Side-chain variants of a nanobody against a PFL_4669 family protein

The site on the integrating conjugative element protein (PFL_4669 family) posed a mixed chemical problem. Its helices placed arginines and acidic residues near tyrosines and a leucine, while an adjoining loop offered valines and exposed backbone. A binder had to accommodate charge, nonpolar surface and hydrogen-bond geometry together.

Target sequence: MADSEEKRTGSLHSELKIELHSHYAIGLWQGRRVEKDEDGTVVKSAIIGMPHFLNKASLINQDSLKDNPIADAAMLGMEDKLTAANSNMQALIESIGKNMQWLPKGATLSEATVSEPLDIRVYSNTPLGYRCVFLLLGFDQFARLVLQAAHYGLISRQQRYDKLSDGSRLVREIYGCAMRYRSVAVSRLDAIENNSVWQQAISEFGEPDTAVLLGTRRSIFSPPIDESSTSFLRMRDISSSLPEILTSPSSD

Starting nanobody (VHH): QVQLQESGGGLVQPGGSLRLSCAASGYPIGDSVVNWVRQAPGEGREWVSGIAEDVDDTYYADSVKGRFTIARDNVKNTLYLLMDSLKSDDTAVYYCARPQSDIVSSSYKTYWGQGTQVTVSS

In silico complex, binder last:
């Protein structure tokens, strides 16, 4: 059965293909609902999964395209958190790599390697989405190394659990940050007018940093900025900061 | 080894407030779901509240929703249960319970504290 509703455009629209080889990374991609025992005790928390994260990343991007400074601040915060998470994941990979120096070159054995890797085509309309997918790929690599180390007795079962928890936490914290974003229909035009829409937005989220509002500080993940509104805000900011000598000379 | 130590129980009047603590040692409290479970005299165990690892997701039984608040302090490695508007029905021994499983495993082991008594009466 052909999926005729998917547009069959060139490779530019389905640019990233990935394979996940560990149960742990597949679990983070798919997500899960909360699990309770028969007494109602929560034994496993919910995991939203990468598809829900990508939907949220698209929402932030769409809001930023509408000249929304709250979305711009969110994108900047996500860039900072993803940069840190990717750095920490690389440190985890390097750390476990030292435990793996005993493994023969070319040997690839893993208890967690599934017989059929999960093959996924990924699309994101923002770099934010792709950067989180890359973080998950890093976790897949880390998880396979941890499982190999445990299999060959280079780390204990408790160390295996602790290390997998550390790696999965890096991904889950990014998921959590995205889920805390709530879309509000507000733009820099509302800030210029200082209207009720703007006042409600800043009462809920706080006022964005001045540099973000003026567009002088912006995430590399953000779409191109609307120069007309930011030019107006910058000009008004300059006028409110004029030195007294510019306002005093006419009275002398 | 793994230790979960509850404290903060006591005698309180109806409508009163109480804060329970569960100090963890040997494990970061944020590495797993942690729960409060209570058991009244002659009754089975009743789940009260839970908090997800490393995120702000909280869960409450209907009987305590709006009155109890679960919180975690990862620096002090301690779980809290803030109980407001206490009723005689809340009288029970309160335990913290920490299931330990990995992301995909269907098996788990639950670590329990020894409990702290909460008594609501005039």
């Amino acid at each position: 059965m052909a999926d005729s509703e998917e547009k069959r455009t060139g490779s530019l629209h389905s640019e990233l293909k990935i394979e996940l080889h560990s149960h742990y990374a597949i679990g983070l991609w798919q997500g899960r609902r909360v699990e309770k025992d028969e007494d109602g005790t929560v034994v496993k928390s919910a995991i939203i999964g990468m598809p829900h994260f990508l939907n949220k990343a698209s929402l932030i991007n769409q809001d930023s395209l509408k000249d929304n400074p709250i979305a711009d601040a969110a994108m900047l915060g996500m860039e900072d958190k993803l940069t840190a998470a990717n750095s920490n994941m690389q440190a985890l990979i390097e750390s476990i790599g030292k435990n793996m120096q005993w493994l023969p070159k070319g040997a690839t054995l893993s208890e967690a390697t599934v017989s059929e890797p999960l093959d996924i085509r990924v699309y994101s309309n923002t770099p934010l989405g792709y950067r989180c997918v890359f973080l998950l790929l890093g976790f897949d690599q880390f998880a396979r190394l941890v499982l190999q180390a445990a299999h060959y007795g280079l780390i204990s079962r408790q160390q295996r659990y602790d290390k997998l928890s550390d790696g999965s936490r890096l991904v889950r914290e990014i998921y959590g940050c995205a889920m805390r974003y709530r879309s509000v229909a507000v733009s820099r035009l509302d800030a210029i007018e200082n209207n009720s829409v703007w006042q409600q937005a800043i009462s809920e989220f706080g006022e964005p940093d001045t540099a973000v509002l003026l567009g002088t500080r912006r995430s590399i993940f953000s779409p191109p900025i609307d120069e007309s509104s930011t030019s107006f805000l910058r000009m008004r900011d300059i006028s409110s900061s004029l030195p007294e000598i510019l306002t005093s000379p006419s009275s002398d | 080894q793994v230790q979960l130590q509850e404290s903060g129980g006591g005698l309180v009047q109806p409508g009163g407030s109480l804060r329970l603590s569960c100090a963890a040692s040997g494990y970061p409290i944020g590495d797993s779901v942690v729960n409060w479970v209570r058991q009244a005299p002659g009754e089975g165990r009743e789940w009260v509240s839970g908090i997800a690892e490393d995120v702000d997701d909280t869960y409450y039984a209907d009987s305590v929703k709006g009155r109890f608040t679960i919180a975690r302090d990862n620096v002090k490695n301690t779980l809290y249960l803030l109980m407001d508007s206490l009723k005689s029905d809340d009288t029970a021994v309160y335990y913290c319970a920490r299931p330990q499983s990995d992301i995909v495993s269907s098996s788990y082991k639950t670590y329990w504290g020894q409990g702290t008594q909460v008594t609501v009466s005039s």

All structures and effects on binding were computed rather than measured. Each variant was made from the best design so far, called the template. Residues are numbered sequentially along each chain, not by an antibody scheme.

1. D54F replaced a CDR2 aspartate that lay against target Arg169 and formed a salt bridge with it. Predicted affinity was essentially unchanged, and the starting design remained the template. Phe54 rested against target Ser165, Arg169 and Arg172, suggesting that broader packing made up for the lost charge pair.

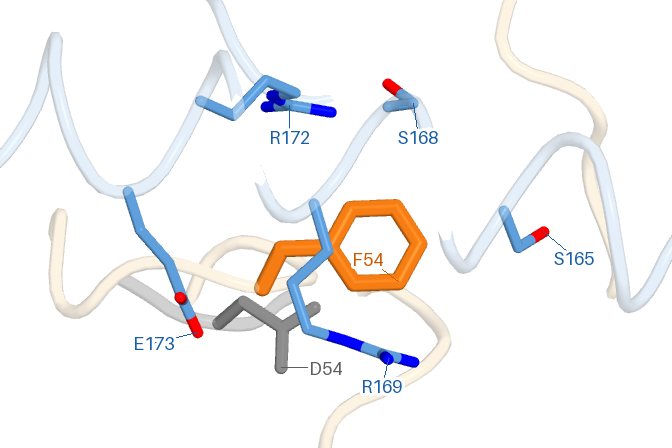
D54F near target Ser165, Arg169 and Arg172, with the old side chain in gray, the new one in orange and target residues in blue. Here and below, any dashes link polar atoms that lie close in one sampled model; the text counts only contacts that most of the models share.

2. D102M changed a CDR3 aspartate that both touched and hydrogen-bonded to target Tyr24. The mutation was predicted to be damaging and was dropped. No reliable pose emerged, so the cause remained uncertain.

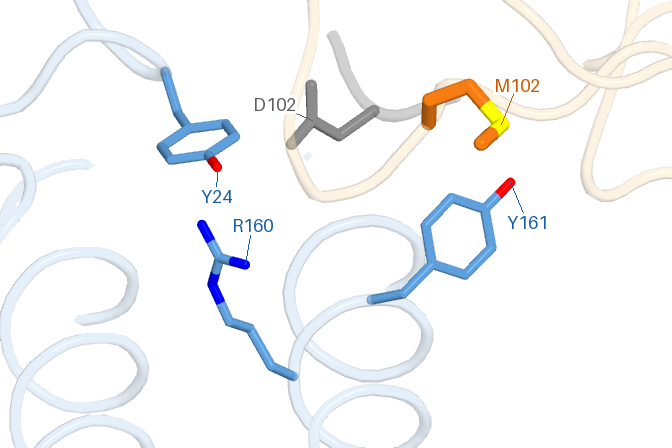
D102M overlaid on the template's pose, with target Tyr24, Arg160 and Tyr161.

3. N35Q lengthened a CDR1 asparagine that contacted target Thr41 and hydrogen-bonded to the backbone of Val42. Predicted affinity was far lower, and Asn35 stayed. The variant could not be placed with confidence, but its extra methylene may have pushed the amide out of hydrogen-bonding position.

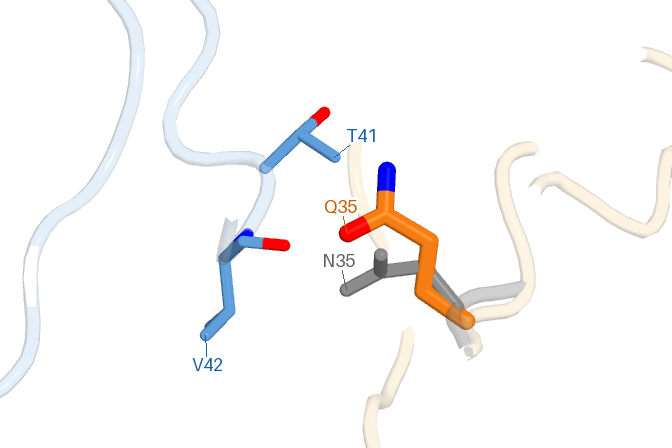
N35Q overlaid on the template's pose, with target Thr41 and Val42.

4. G30R put arginine in place of a CDR1 glycine that had no stable contact with the target. It was predicted to be advantageous, and the variant became the template. Arg30 sat near target Arg169, a pairing of like charges that did not explain the gain. The benefit may have been indirect, since binder Asp102 gained a backbone hydrogen bond to target Lys44 and binder Ile103 reached target Gly27.

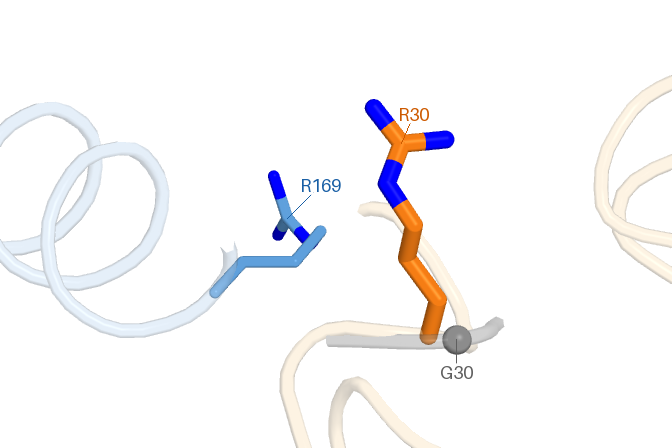
G30R beside target Arg169.

5. N35H placed an imidazole ring where the binder's asparagine met target Thr41 and the Val42 backbone. This was predicted to be severely damaging and was not kept. The pose was unresolved, but together with N35Q the result suggested that this loop required the size and hydrogen-bond geometry of asparagine.

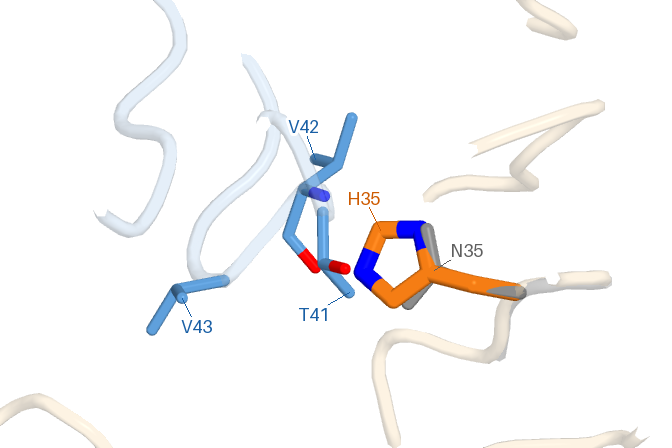
N35H overlaid on the template's pose, with target Thr41, Val42 and Val43.

6. D102L replaced the CDR3 aspartate, which now touched target Tyr24 and Tyr161, hydrogen-bonded to Tyr24 and made a backbone hydrogen bond to Lys44. It was predicted to be tolerated, without a gain, so the template stood. Leu102 had no persistent contact, and binder Ile103 and Val104 lost some packing. A new contact between binder Asp31 and target Tyr161 may have compensated.

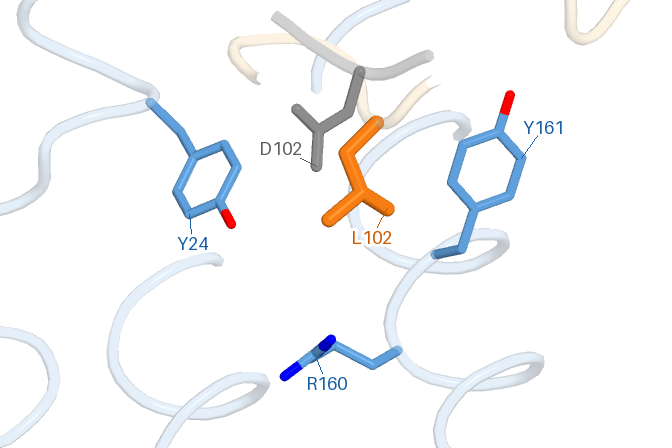
D102L near target Tyr24, Arg160 and Tyr161.

7. P99E exchanged a CDR3 proline resting on target Val43 for glutamate. Predicted affinity fell sharply, and the mutation was discarded. There was no dependable pose, although a carboxylate would probably be costly to desolvate against a nonpolar valine.

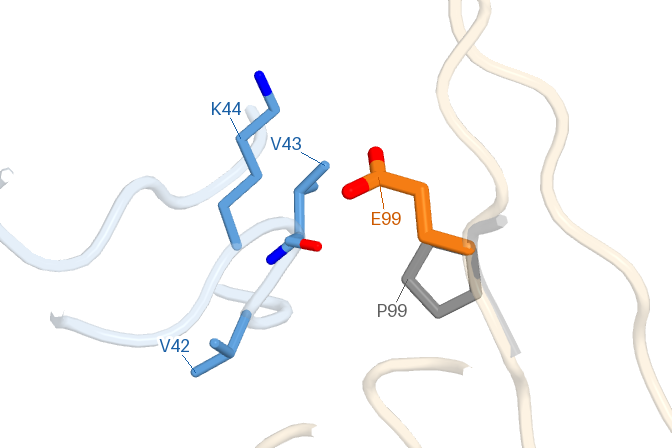
P99E overlaid on the template's pose, with target Val42, Val43 and Lys44.

8. D102S shortened the CDR3 residue that engaged target Tyr24, Lys44 and Tyr161. Predicted affinity was lower, so Asp102 was retained. Ser102 made no lasting contact, binder Ser101 lost its backbone hydrogen bond to target Tyr161, and binder Ile103 left target Gly27 and Leu28. Because the tolerated leucine had also shed contacts, these losses did not fully explain the ranking at this position.

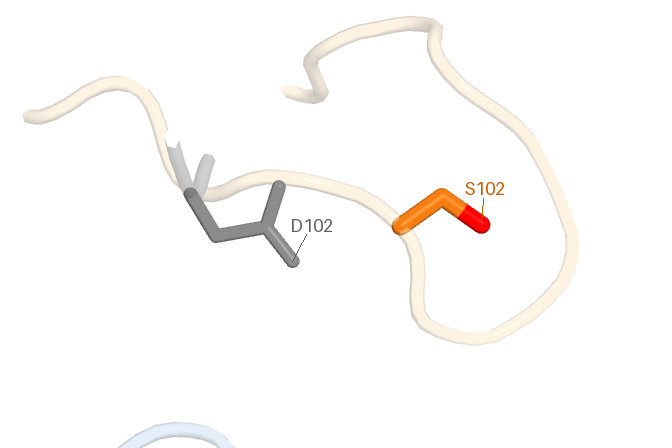
D102S with the old binder overlaid on the new pose and no target residue close enough to be drawn.

9. R30G + E53R removed the CDR1 arginine near target Arg169 and reversed the charge of a CDR2 glutamate. That glutamate formed salt bridges with target Arg32 and Arg172 and a hydrogen bond with Ser45. The pair gave far lower predicted affinity and was set aside. No trustworthy pose was obtained. Arg53 was plausibly repelled by the target's arginines, but the variant also undid an earlier gain, so the two effects were not separated.

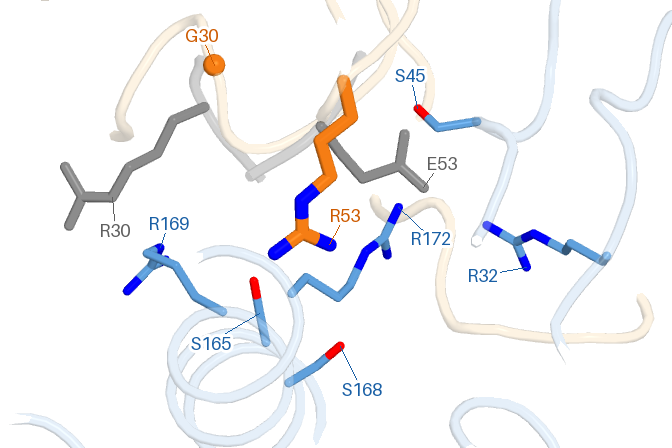
R30G + E53R with target Arg32, Ser45, Arg169 and Arg172.

10. R30K + A52L kept a positive charge in CDR1 near target Arg169 and enlarged a CDR2 alanine that only grazed target Ser45. The combination was predicted to be strongly damaging, leaving the template unchanged. Its placement was uncertain. Leucine may have crowded the target loop, though neither mutation was tested alone.

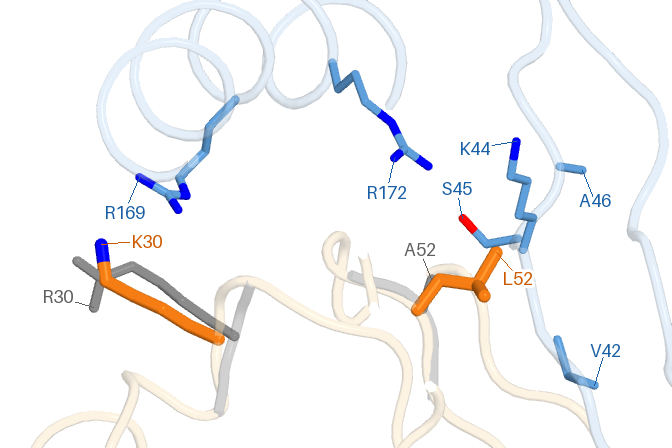
R30K + A52L overlaid on the template's pose, with target Val42, Ser45 and Arg169.

11. D54G removed the CDR2 side chain that paired with target Arg169. Predicted affinity dropped, and the mutation was not carried forward. Gly54 made only marginal contact with target Arg169 and Glu173, while binder Ile103 lost touch with target Gly27. Since phenylalanine had been tolerated, the position probably needed a side chain against Arg169 more than a negative charge.

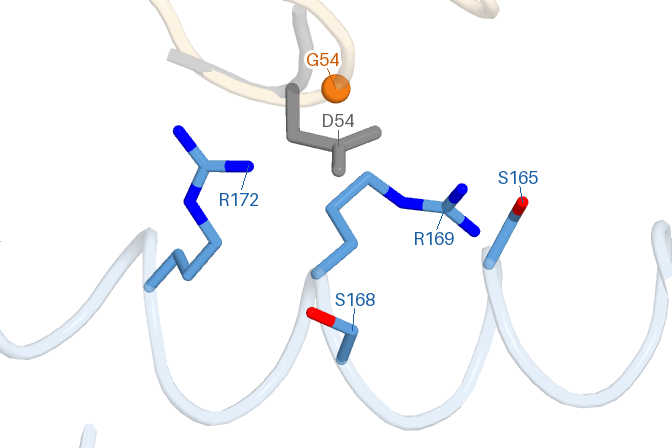
D54G near target Ser165, Ser168, Arg169 and Arg172.

12. S105W introduced a bulky ring at a CDR3 serine that made a backbone hydrogen bond to target Lys44. It was predicted to be damaging, and serine stayed. Trp105 kept that bond, and binder Asp54 gained one to target Ser165. However, binder Ser101 and Asp102 lost their backbone bonds to target Tyr161 and Lys44, respectively, and Asp102 no longer lay against Tyr161. The indole may have shifted the neighboring stretch of CDR3.

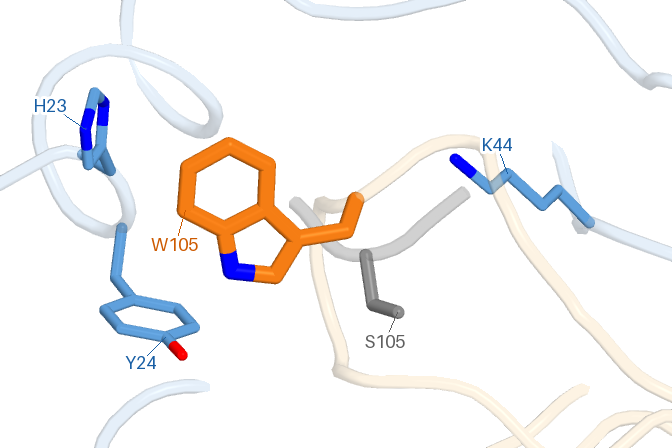
S105W near target His23, Tyr24 and Lys44.

13. D54F + S106K replaced the CDR2 aspartate paired with target Arg169 and a CDR3 serine that brushed target Lys44. Predicted affinity was far higher, and both mutations entered the template. Phe54 lay against target Ser165, Arg169 and Arg172, whereas Lys106 found no steady partner. Binder Asn35 gained packing with target Val42, and binder Asp102 lost it with target Tyr161. Aromatic rings can pack well against arginine, but D54F alone had been neutral before Arg30 was present, so the gain could not be assigned to either mutation.

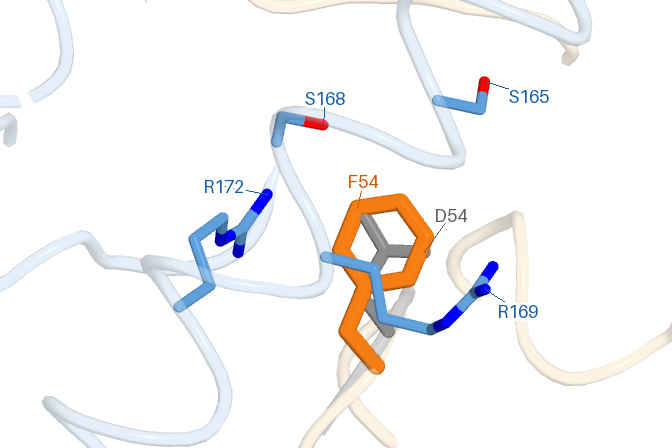
D54F, one mutation of the pair, with target Ser165, Ser168, Arg169 and Arg172.

14. P99V substituted valine for the CDR3 proline on target Val43. Predicted affinity rose, making this variant the template. Val99 kept the contact, and binder Ser101 gained a hydrogen bond to the Val43 backbone. Binder Asp31 lost its salt bridge to target Arg169, binder Val33 its contact with Val43, and binder Ile103 its backbone bond to target Lys44. Unlike glutamate, valine may have relaxed the backbone while preserving a nonpolar contact.

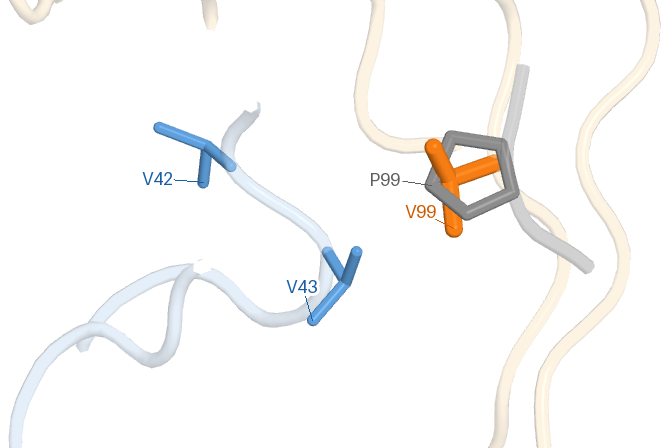
P99V beside target Val42 and Val43.

15. S101W + S105D altered two CDR3 serines. Ser101 hydrogen-bonded to the backbone of target Val43, touched Lys44 and made a backbone bond to Tyr161, while Ser105 made a backbone bond to target Lys44. The pair was predicted to be highly damaging and was rejected. Without a reliable pose or these single mutants, crowding and loss of the Ser101 hydroxyl remained only possible causes.

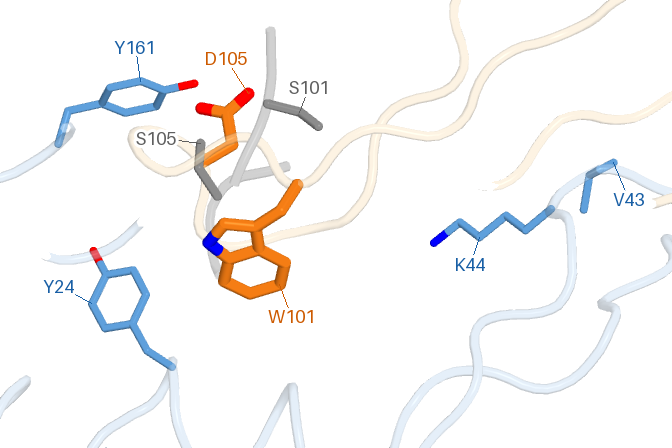
S101W + S105D overlaid on the template's pose, with target Tyr24, Val43, Lys44 and Tyr161.

16. I103L moved the branch point of a CDR3 side chain nestled against target Tyr24, Gly27 and Leu28. Predicted affinity was about the same, and Ile103 was kept. Leu103 still met Tyr24 and Leu28 but not Gly27, suggesting that either aliphatic shape could cover this patch.

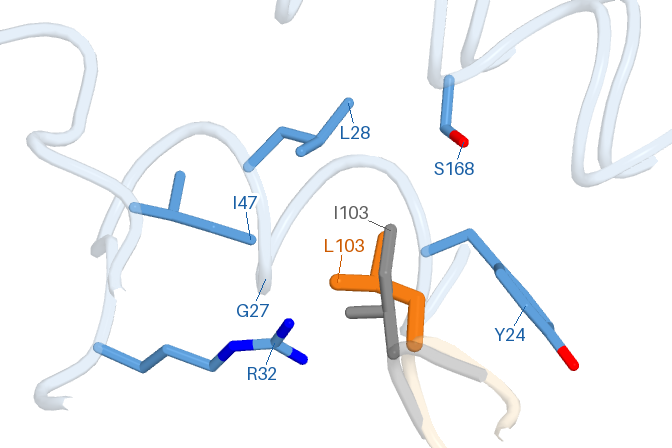
I103L near target Tyr24, Gly27 and Leu28.

The best design carried G30R + D54F + P99V + S106K. Its predicted affinity was far higher than that of the starting nanobody, and its interface was modelled with confidence.

Final sequence: QVQLQESGGGLVQPGGSLRLSCAASGYPIRDSVVNWVRQAPGEGREWVSGIAEFVDDTYYADSVKGRFTIARDNVKNTLYLLMDSLKSDDTAVYYCARVQSDIVSKSYKTYWGQGTQVTVSS

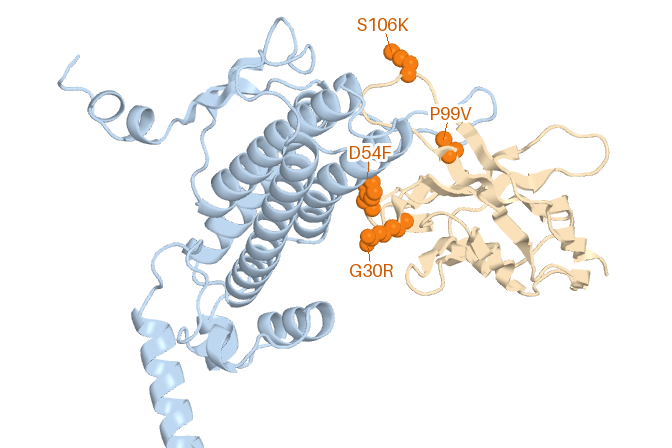
The whole final complex, with the target in pale blue, the binder in pale orange and side chains that differ from the start as orange spheres.

Along the target loop from Gly40 to Ala46, the predictions favored asparagine at binder position 35 and a compact nonpolar residue at 99, preferably valine. Binder Val33, Trp47, Tyr59 and Tyr108 supplied further packing but were not varied. Facing the target's arginines, the favored design kept Glu53 for salt bridges and placed a ring at 54, in combination with Arg30 and Lys106, whose own contacts explained little. In CDR3, it used small serines at 101 and 105 for hydrogen bonds involving backbone, and a branched aliphatic residue at 103 against target Tyr24 and Leu28. Aspartate or leucine was acceptable at 102.

The predictions disfavored glutamine or histidine at binder position 35, glycine at 54, glutamate at 99, methionine or serine at 102, and tryptophan at 105. Bulk at 52 or 101 and positive charge at 53 also appeared worth avoiding, although that evidence came only from paired mutations.